Recognition of a Campylobacter SMI1/KNR4 family protein by a minibinder

The target was an SMI1/KNR4 family protein from Campylobacter. Its site spanned helices, strands and loops, with a mixture of charged and nonpolar side chains.

Target sequence: MTKNAIKDALKNRLGADIAGDFRVLKEHELVKFNDEAKFVFEGESEILREFYIFADTGTGDLWLVCLDDGKVAFYDHDAGYLCASNLVKFNLDMAGWLEIAEMFGKFETINEPNDEQKSKFKLAVNTMCPQILEIWSI

Starting binder, 93 residues: RRRFRSPEEREERRRRAPDGRRFMHFLAQVGYVARSALSPDDQAELARLLARLYVAYQNRDREAARAILDGASPPVRDFYLAGYPEYLAELAR

The two are predicted to dock like this:
């Protein structure tokens, strides 16, 4: 997957805070932030030769895409530094990630969701990628 | 390993955590300035520490950050602390 393909997949969502933990990098940040992150992590890991950062949680965790197969991965900074063993790779492409991000964004607007609302959200997310709610509880 | 991010934990992290993009930029700039201020060996040492400092800062783990820097040679530690004292003060809040 190329940098242009990643930018095209994000389209008009570049720089959007779609949900609390789904915050897309601004267009100018895609190259700049990846170059900075490569420099910061290069002493411990070369994982950014294989993955490209496209979003974050605002709190130091990162969303990445595997350049070889286009699948999304997540780095939780609580796990340690950014390296292969500290990534969770999902069976999910970037289009699916955007759909899941929108589902989270809509769900987060609900004040005190009831059991039916929670169940519908869980079903929608799990239909796309059951790995997501192994990490994010509602 | 943590398996869940509860809504309460997500909200607490957002209230407490420093901006990860700004801190990544800061660390990269410290490393970049080091290319003109430190010897090649000291630059290599600093490069090995940056990833670990990112994790310590994002965890708001002041003791871990201090331990990493205390383990560094004086030229590297002193260079970093000249650029980092504002972030240490931020972590104290």
């Amino acid at each position: 997957m190329t940098k242009n393909a990643i930018k095209d997949a994000l389209k008009n969502r570049l720089g959007a805070d779609i949900a609390g933990d789904f915050r897309v990098l601004k267009e100018h940040e895609l190259v700049k932030f990846n170059d900075e992150a490569k420099f910061v992590f290069e002493g411990e890991s070369e994982i950014l030769r294989e993955f490209y950062i496209f979003a974050d949680t605002g709190t130091g965790d990162l969303w990445l895409v595997c350049l070889d197969d286009g699948k999304v991965a997540f780095y939780d900074h609580d796990a340690g530094y950014l390296c292969a063993s500290n990534l969770v790779k999902f069976n999910l492409d970037m289009a699916g990630w955007l759909e899941i991000a929108e589902m989270f964004g809509k769900f987060e607007t609900i004040n005190e969701p009831n059991d039916e609302q929670k169940s519908k959200f869980k079903l929608a997310v799990n239909t796309m990628c059951p790995q997501i709610l192994e990490i994010w509880s509602i | 390993r943590r398996r869940f991010r509860s809504p309460e934990e997500r909200e607490e992290r957002r209230r407490r955590a420093p901006d990860g993009r700004r801190f990544m930029h800061f660390l990269a700039q410290v490393g970049y300035v080091a290319r003109s201020a430190l010897s090649p060996d000291d630059q290599a040492e600093l490069a090995r520490l940056l990833a670990r400092l990112y994790v310590a800062y994002q965890n708001r783990d002041r003791e871990a950050a201090r331990a990493i820097l205390d383990g560094a040679s004086p030229p590297v530690r002193d260079f970093y602390l000249a650029g980092y004292p504002e972030y240490l003060a931020e972590l104290a809040r």

Each mutant was made from the best design so far, called the parent sequence, and compared with it. All structures and binding effects were computed, so experiments might show something different.

The edit A47G, in the binder's third helix, was predicted to impair binding severely. The alanine had only grazed target V40 and G43, and the mutant could not be placed reliably. Such slight contacts explained little, though glycine may have destabilized the helix.

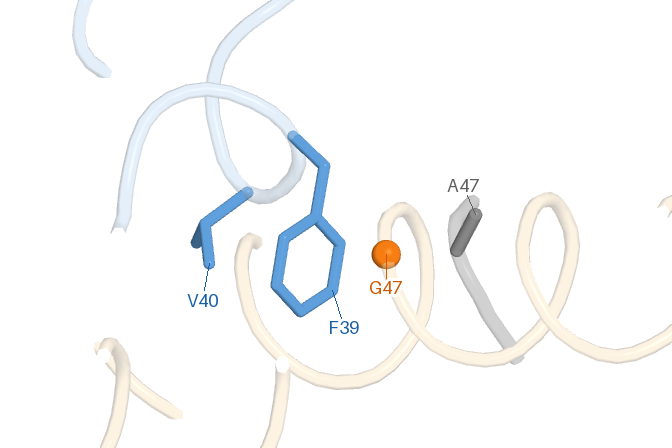
Binder edit A47G near target F39 and V40, with the old side chain gray, the new one orange and target residues blue. The close-ups each come from a single predicted structure, whose polar contacts are dashed; only those that persist from model to model count as bonds in the text.

R14K/Y32K scored far below the parent sequence. Binder R14, in the first helix, had formed a salt bridge with target D21, while Y32, in the second, had no stable partner. No dependable pose emerged, and the lost arginine was the likelier cause.

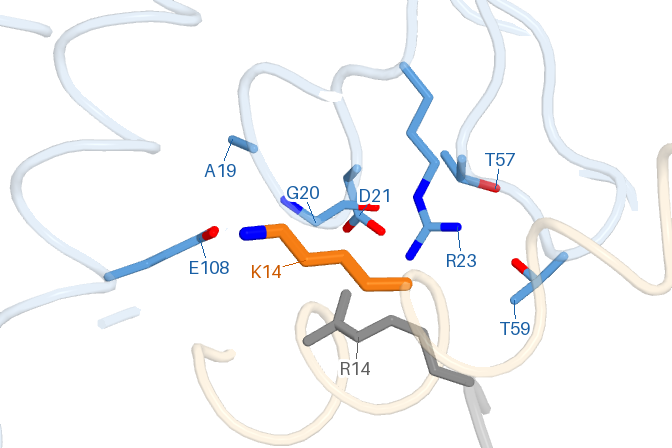
R14K, overlaid on the parent pose, with target G20, D21, R23, T57 and T59.

With R5K, in the binder's opening loop, predicted binding was much weaker. The arginine had bridged target D21, D61 and D76, rested against F74, I135 and W136, and made backbone hydrogen bonds with I135 and S137. The mutant's placement was uncertain, presumably because lysine's single amine cannot span several carboxylates as a broad guanidinium group can.

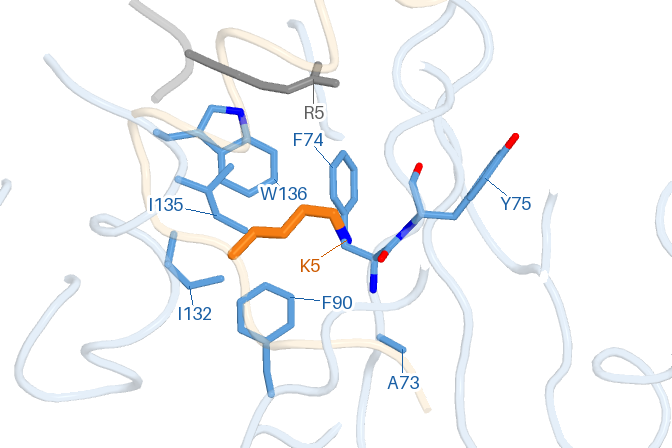
R5K, overlaid on the parent pose, with target F74, I135 and W136.

M24L/Y32K left predicted binding about the same and was not kept. In the second helix, leucine retained methionine's contacts with target F33 and F41 and added A37 and V40, while the lysine just brushed target F39. That Y32K was tolerated here pointed further toward R14K as the earlier liability.

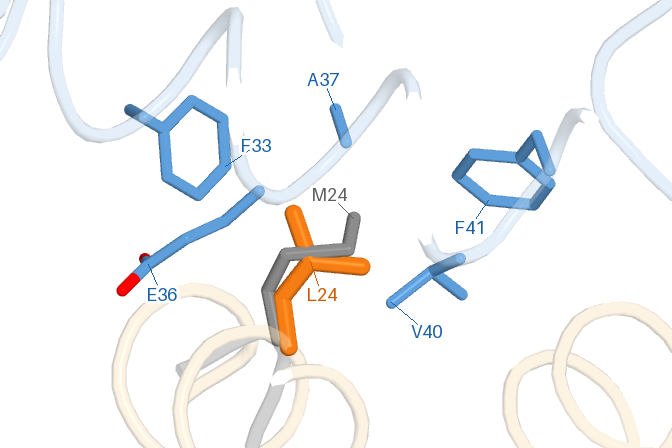
M24L among target F33, A37, V40 and F41.

A47R/R48K was a far poorer predicted binder. Both original third-helix residues had touched the target only lightly. The new arginine lay against target F39, the lysine found no lasting partner, and the binder shifted, costing its R5 contacts with target D61, F74 and I135. Bulk at position 47 may have displaced it, but neither edit was tested alone.

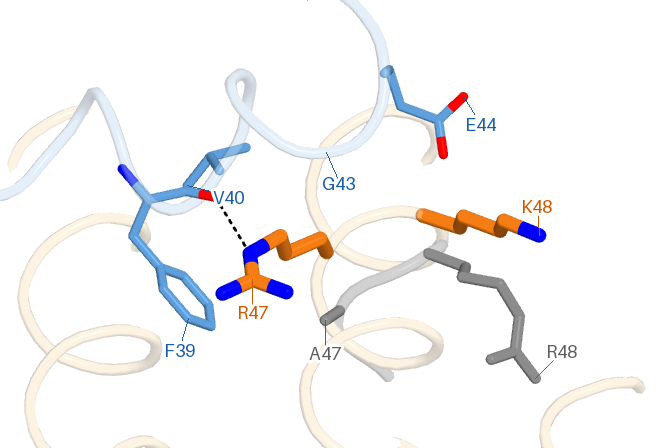
A47R/R48K beside target F39, V40, G43 and E44.

Predicted binding fell sharply with P7G/R35V, which gave no trustworthy pose. Binder P7, in the first helix, had leaned on target I138, whereas R35, in the second, had no consistent contact. Replacing rigid proline with glycine may have loosened the segment carrying binder R5, though valine could also have weakened its own helix.

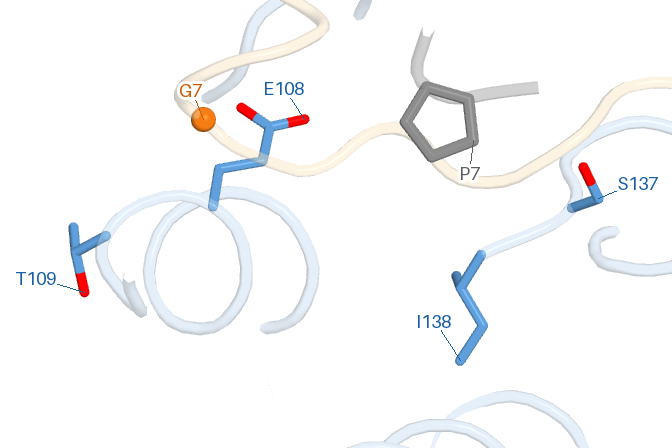
P7G, overlaid on the parent pose, near target S137 and I138.

M24L/N59H was predicted to improve binding and became the parent sequence. Leucine sat against target F33 and F41 and now also D56 and L62, while the third-helix histidine gave up asparagine's hydrogen bond to target H77. Elsewhere, binder R48 gained a salt bridge to target E44, and binder L50 left target V40. Since M24L had brought no gain alongside Y32K, the benefit could not be assigned to leucine alone.

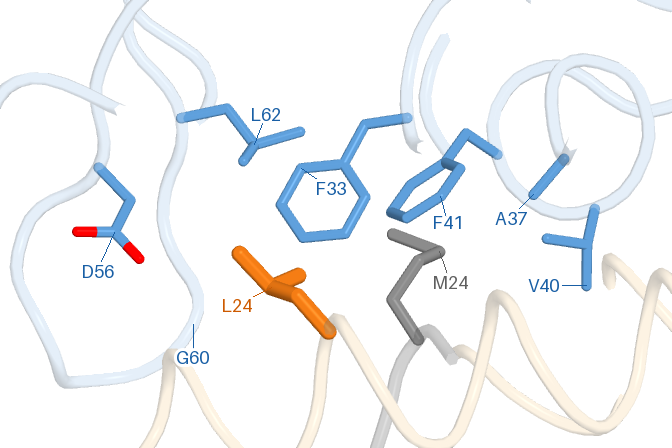
M24L with target F33, F41, D56 and L62.

Y54W/Q58R, in the third helix, scored far below this new parent. Tryptophan hydrogen-bonded to target H77 but lost tyrosine's contacts with G60 and the T59 backbone. Arginine kept glutamine's hydrogen bonds to target T59 and H77 without its packing, and binder R5 lost its bridge to target D21. The larger pair probably fitted this spot poorly.

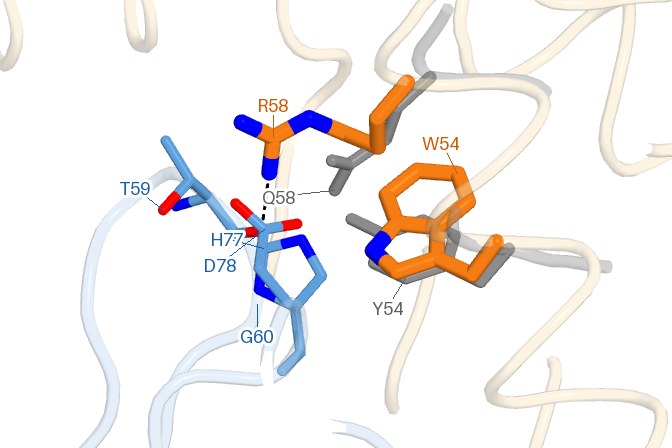
Y54W/Q58R beside target T59, G60, H77 and D78.

For R3K/R14F, predicted binding was far weaker. Binder position 3, in the opening loop, left target D76. Phenylalanine rested on target T59 but could not replace arginine's salt bridge to D21, and binder P7 and R10 lost contacts with the target's tail. Either edit could have contributed.

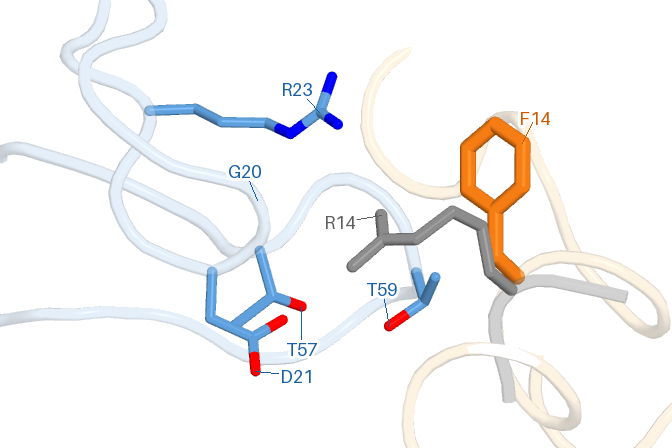
R14F with target G20, D21, R23, T57 and T59.

R21E/A34K, in the second helix, was predicted to impair binding greatly and yielded no reliable complex. Binder R21 had paired with target E29 and D56 and hydrogen-bonded to the R23 backbone, while binder A34 had only skimmed target F39. Repulsion between the new glutamate and those carboxylates was the likeliest explanation.

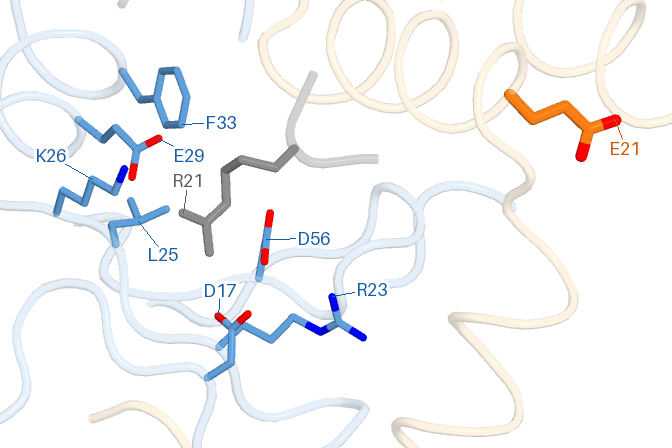
R21E, overlaid on the parent pose, with target R23, L25, E29 and D56.

R3E/R13K was a much poorer predicted binder. Binder R13, in the first helix, had bridged target D61, D76 and D78, but lysine merely lay against T59. The glutamate lost arginine's contact with target D76, and the pose shifted, with binder R2 taking over R5's bridges to target D21 and D61.

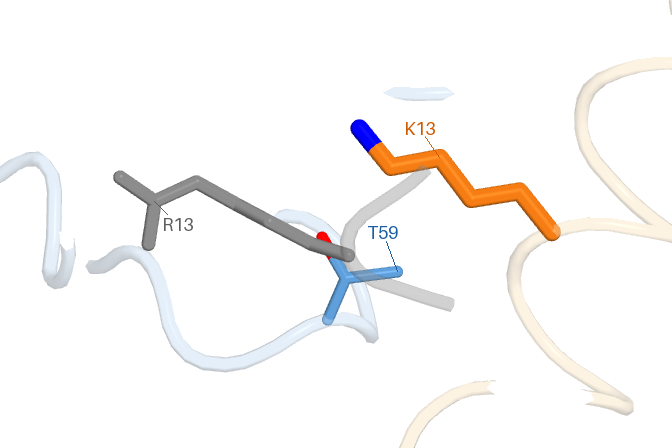
R13K near target T59, with the parent overlaid on the mutant's pose.

P7R/H25F scored far below the parent sequence, and its pose was uncertain. Binder H25, in the second helix, had hydrogen-bonded to target E29 and K32, which a phenylalanine ring cannot do. The proline beside target I138 was also removed, so the cause remained ambiguous.

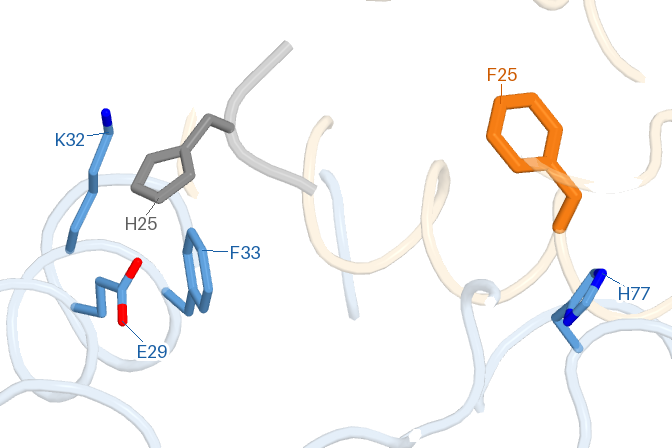
H25F, overlaid on the parent pose, with target E29, K32 and F33.

R3E alone made predicted binding much weaker. The contact with target D76 vanished, and binder R2 again displaced R5 at target D21 and D61, plausibly because the acidic patch repelled glutamate. This edit was thus enough to explain the R3E/R13K result, leaving the effect of R13K unknown.

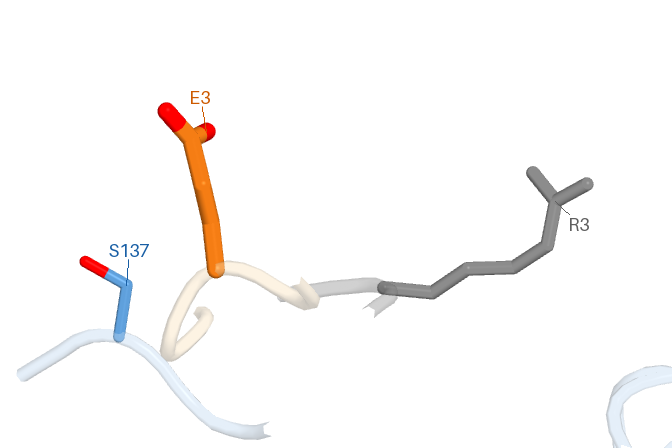
R3E near target S137, with the parent overlaid on the mutant's pose.

Y54F gave a better predicted binder and was carried forward. The ring stayed against target G60 and H77, while the hydrogen bond to the T59 backbone went with the hydroxyl. That bond may not have repaid the cost of stripping water from the hydroxyl, and phenylalanine preserved the packing without tryptophan's bulk.

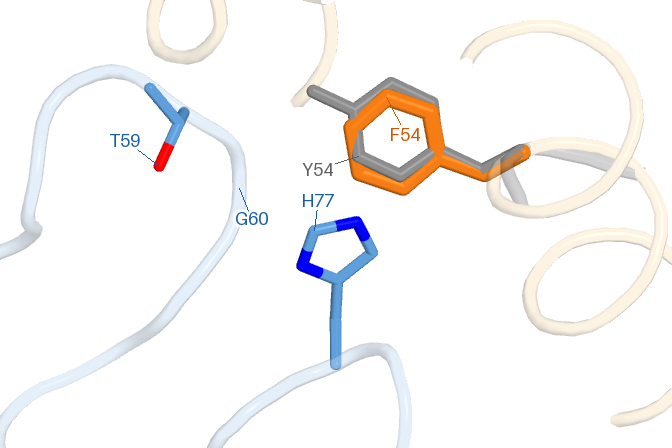
Y54F beside target T59, G60 and H77.

Against the updated parent sequence, R1S/R14K was predicted to impair binding heavily. Binder position 1 made no persistent contact before or after. Binder R14, despite lying near the like-charged target R23, had bridged target D21 and hydrogen-bonded to the G20 and T57 backbones. Lysine held none of these, suggesting a need for arginine's reach and multiple donors.

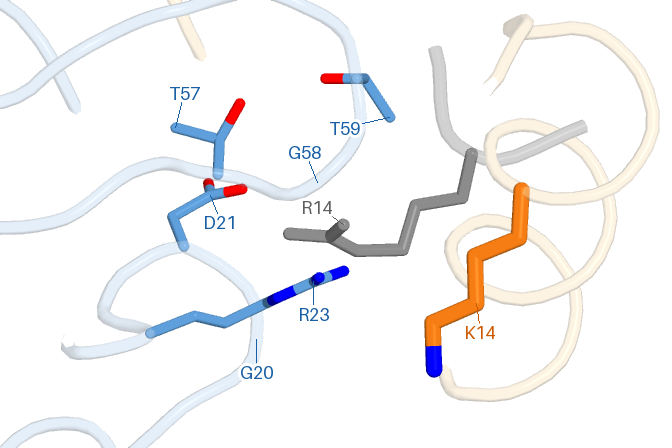
R14K with target G20, D21, R23, T57 and T59.

R14K/A47G scored far below the parent sequence. Lysine kept only a glancing contact with target T59, and glycine lost alanine's packing against target V40. Their shares could not be separated, though A47G had been damaging alone and every mutant lacking binder R14 had fared badly.

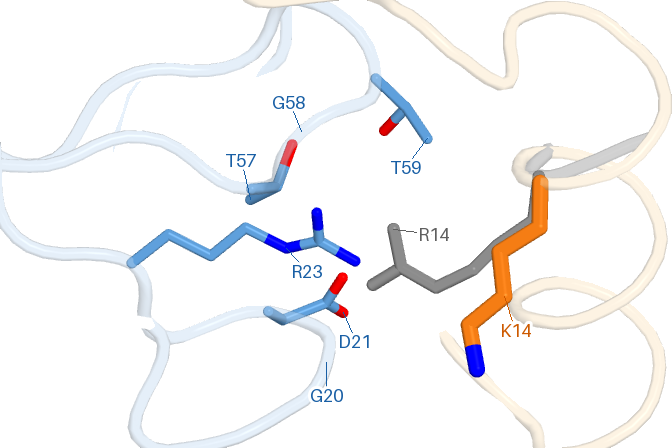
R14K amid target G20, D21, T57, G58 and T59.

The best design overall was M24L/Y54F/N59H, a far better predicted binder than the starting design.

Final sequence: RRRFRSPEEREERRRRAPDGRRFLHFLAQVGYVARSALSPDDQAELARLLARLFVAYQHRDREAARAILDGASPPVRDFYLAGYPEYLAELAR

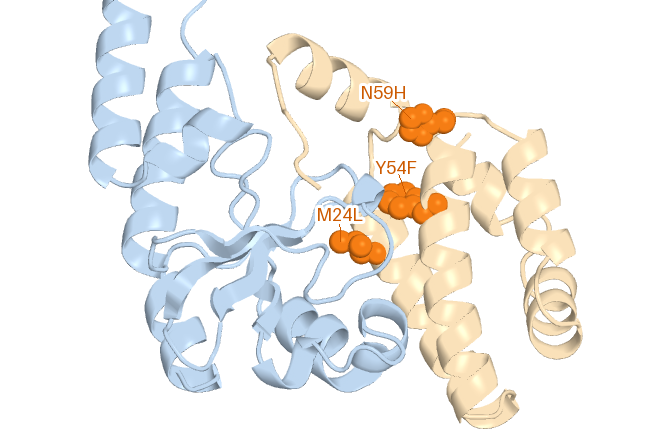
The final complex, with the target pale blue, the binder pale orange and the side chains of M24L/Y54F/N59H as orange spheres.

The predictions favored a binder that met this target's carboxylates with arginines. Binder R5 and R13 engaged the cluster around target D61 and D76, binder R14 held target D21 and nearby backbone, and binder R21 paired with target E29 and D56. Charge alone seemed insufficient, since lysine did not substitute at position 5, nor apparently at 14. The case for R13 and R21 rested mainly on their contacts.

The modelled interface also favored compact nonpolar side chains: leucine at binder position 24 against target F33, F41 and L62, alanine at 47 against target V40, and phenylalanine at 54 against target G60 and H77. Binder P7 and H25 appeared worth keeping, although both were changed only in paired edits. The predictions disfavored acidic residues at binder position 3 and probably 21, glycine at 47, and, less certainly, added bulk at 47, 54 and 58.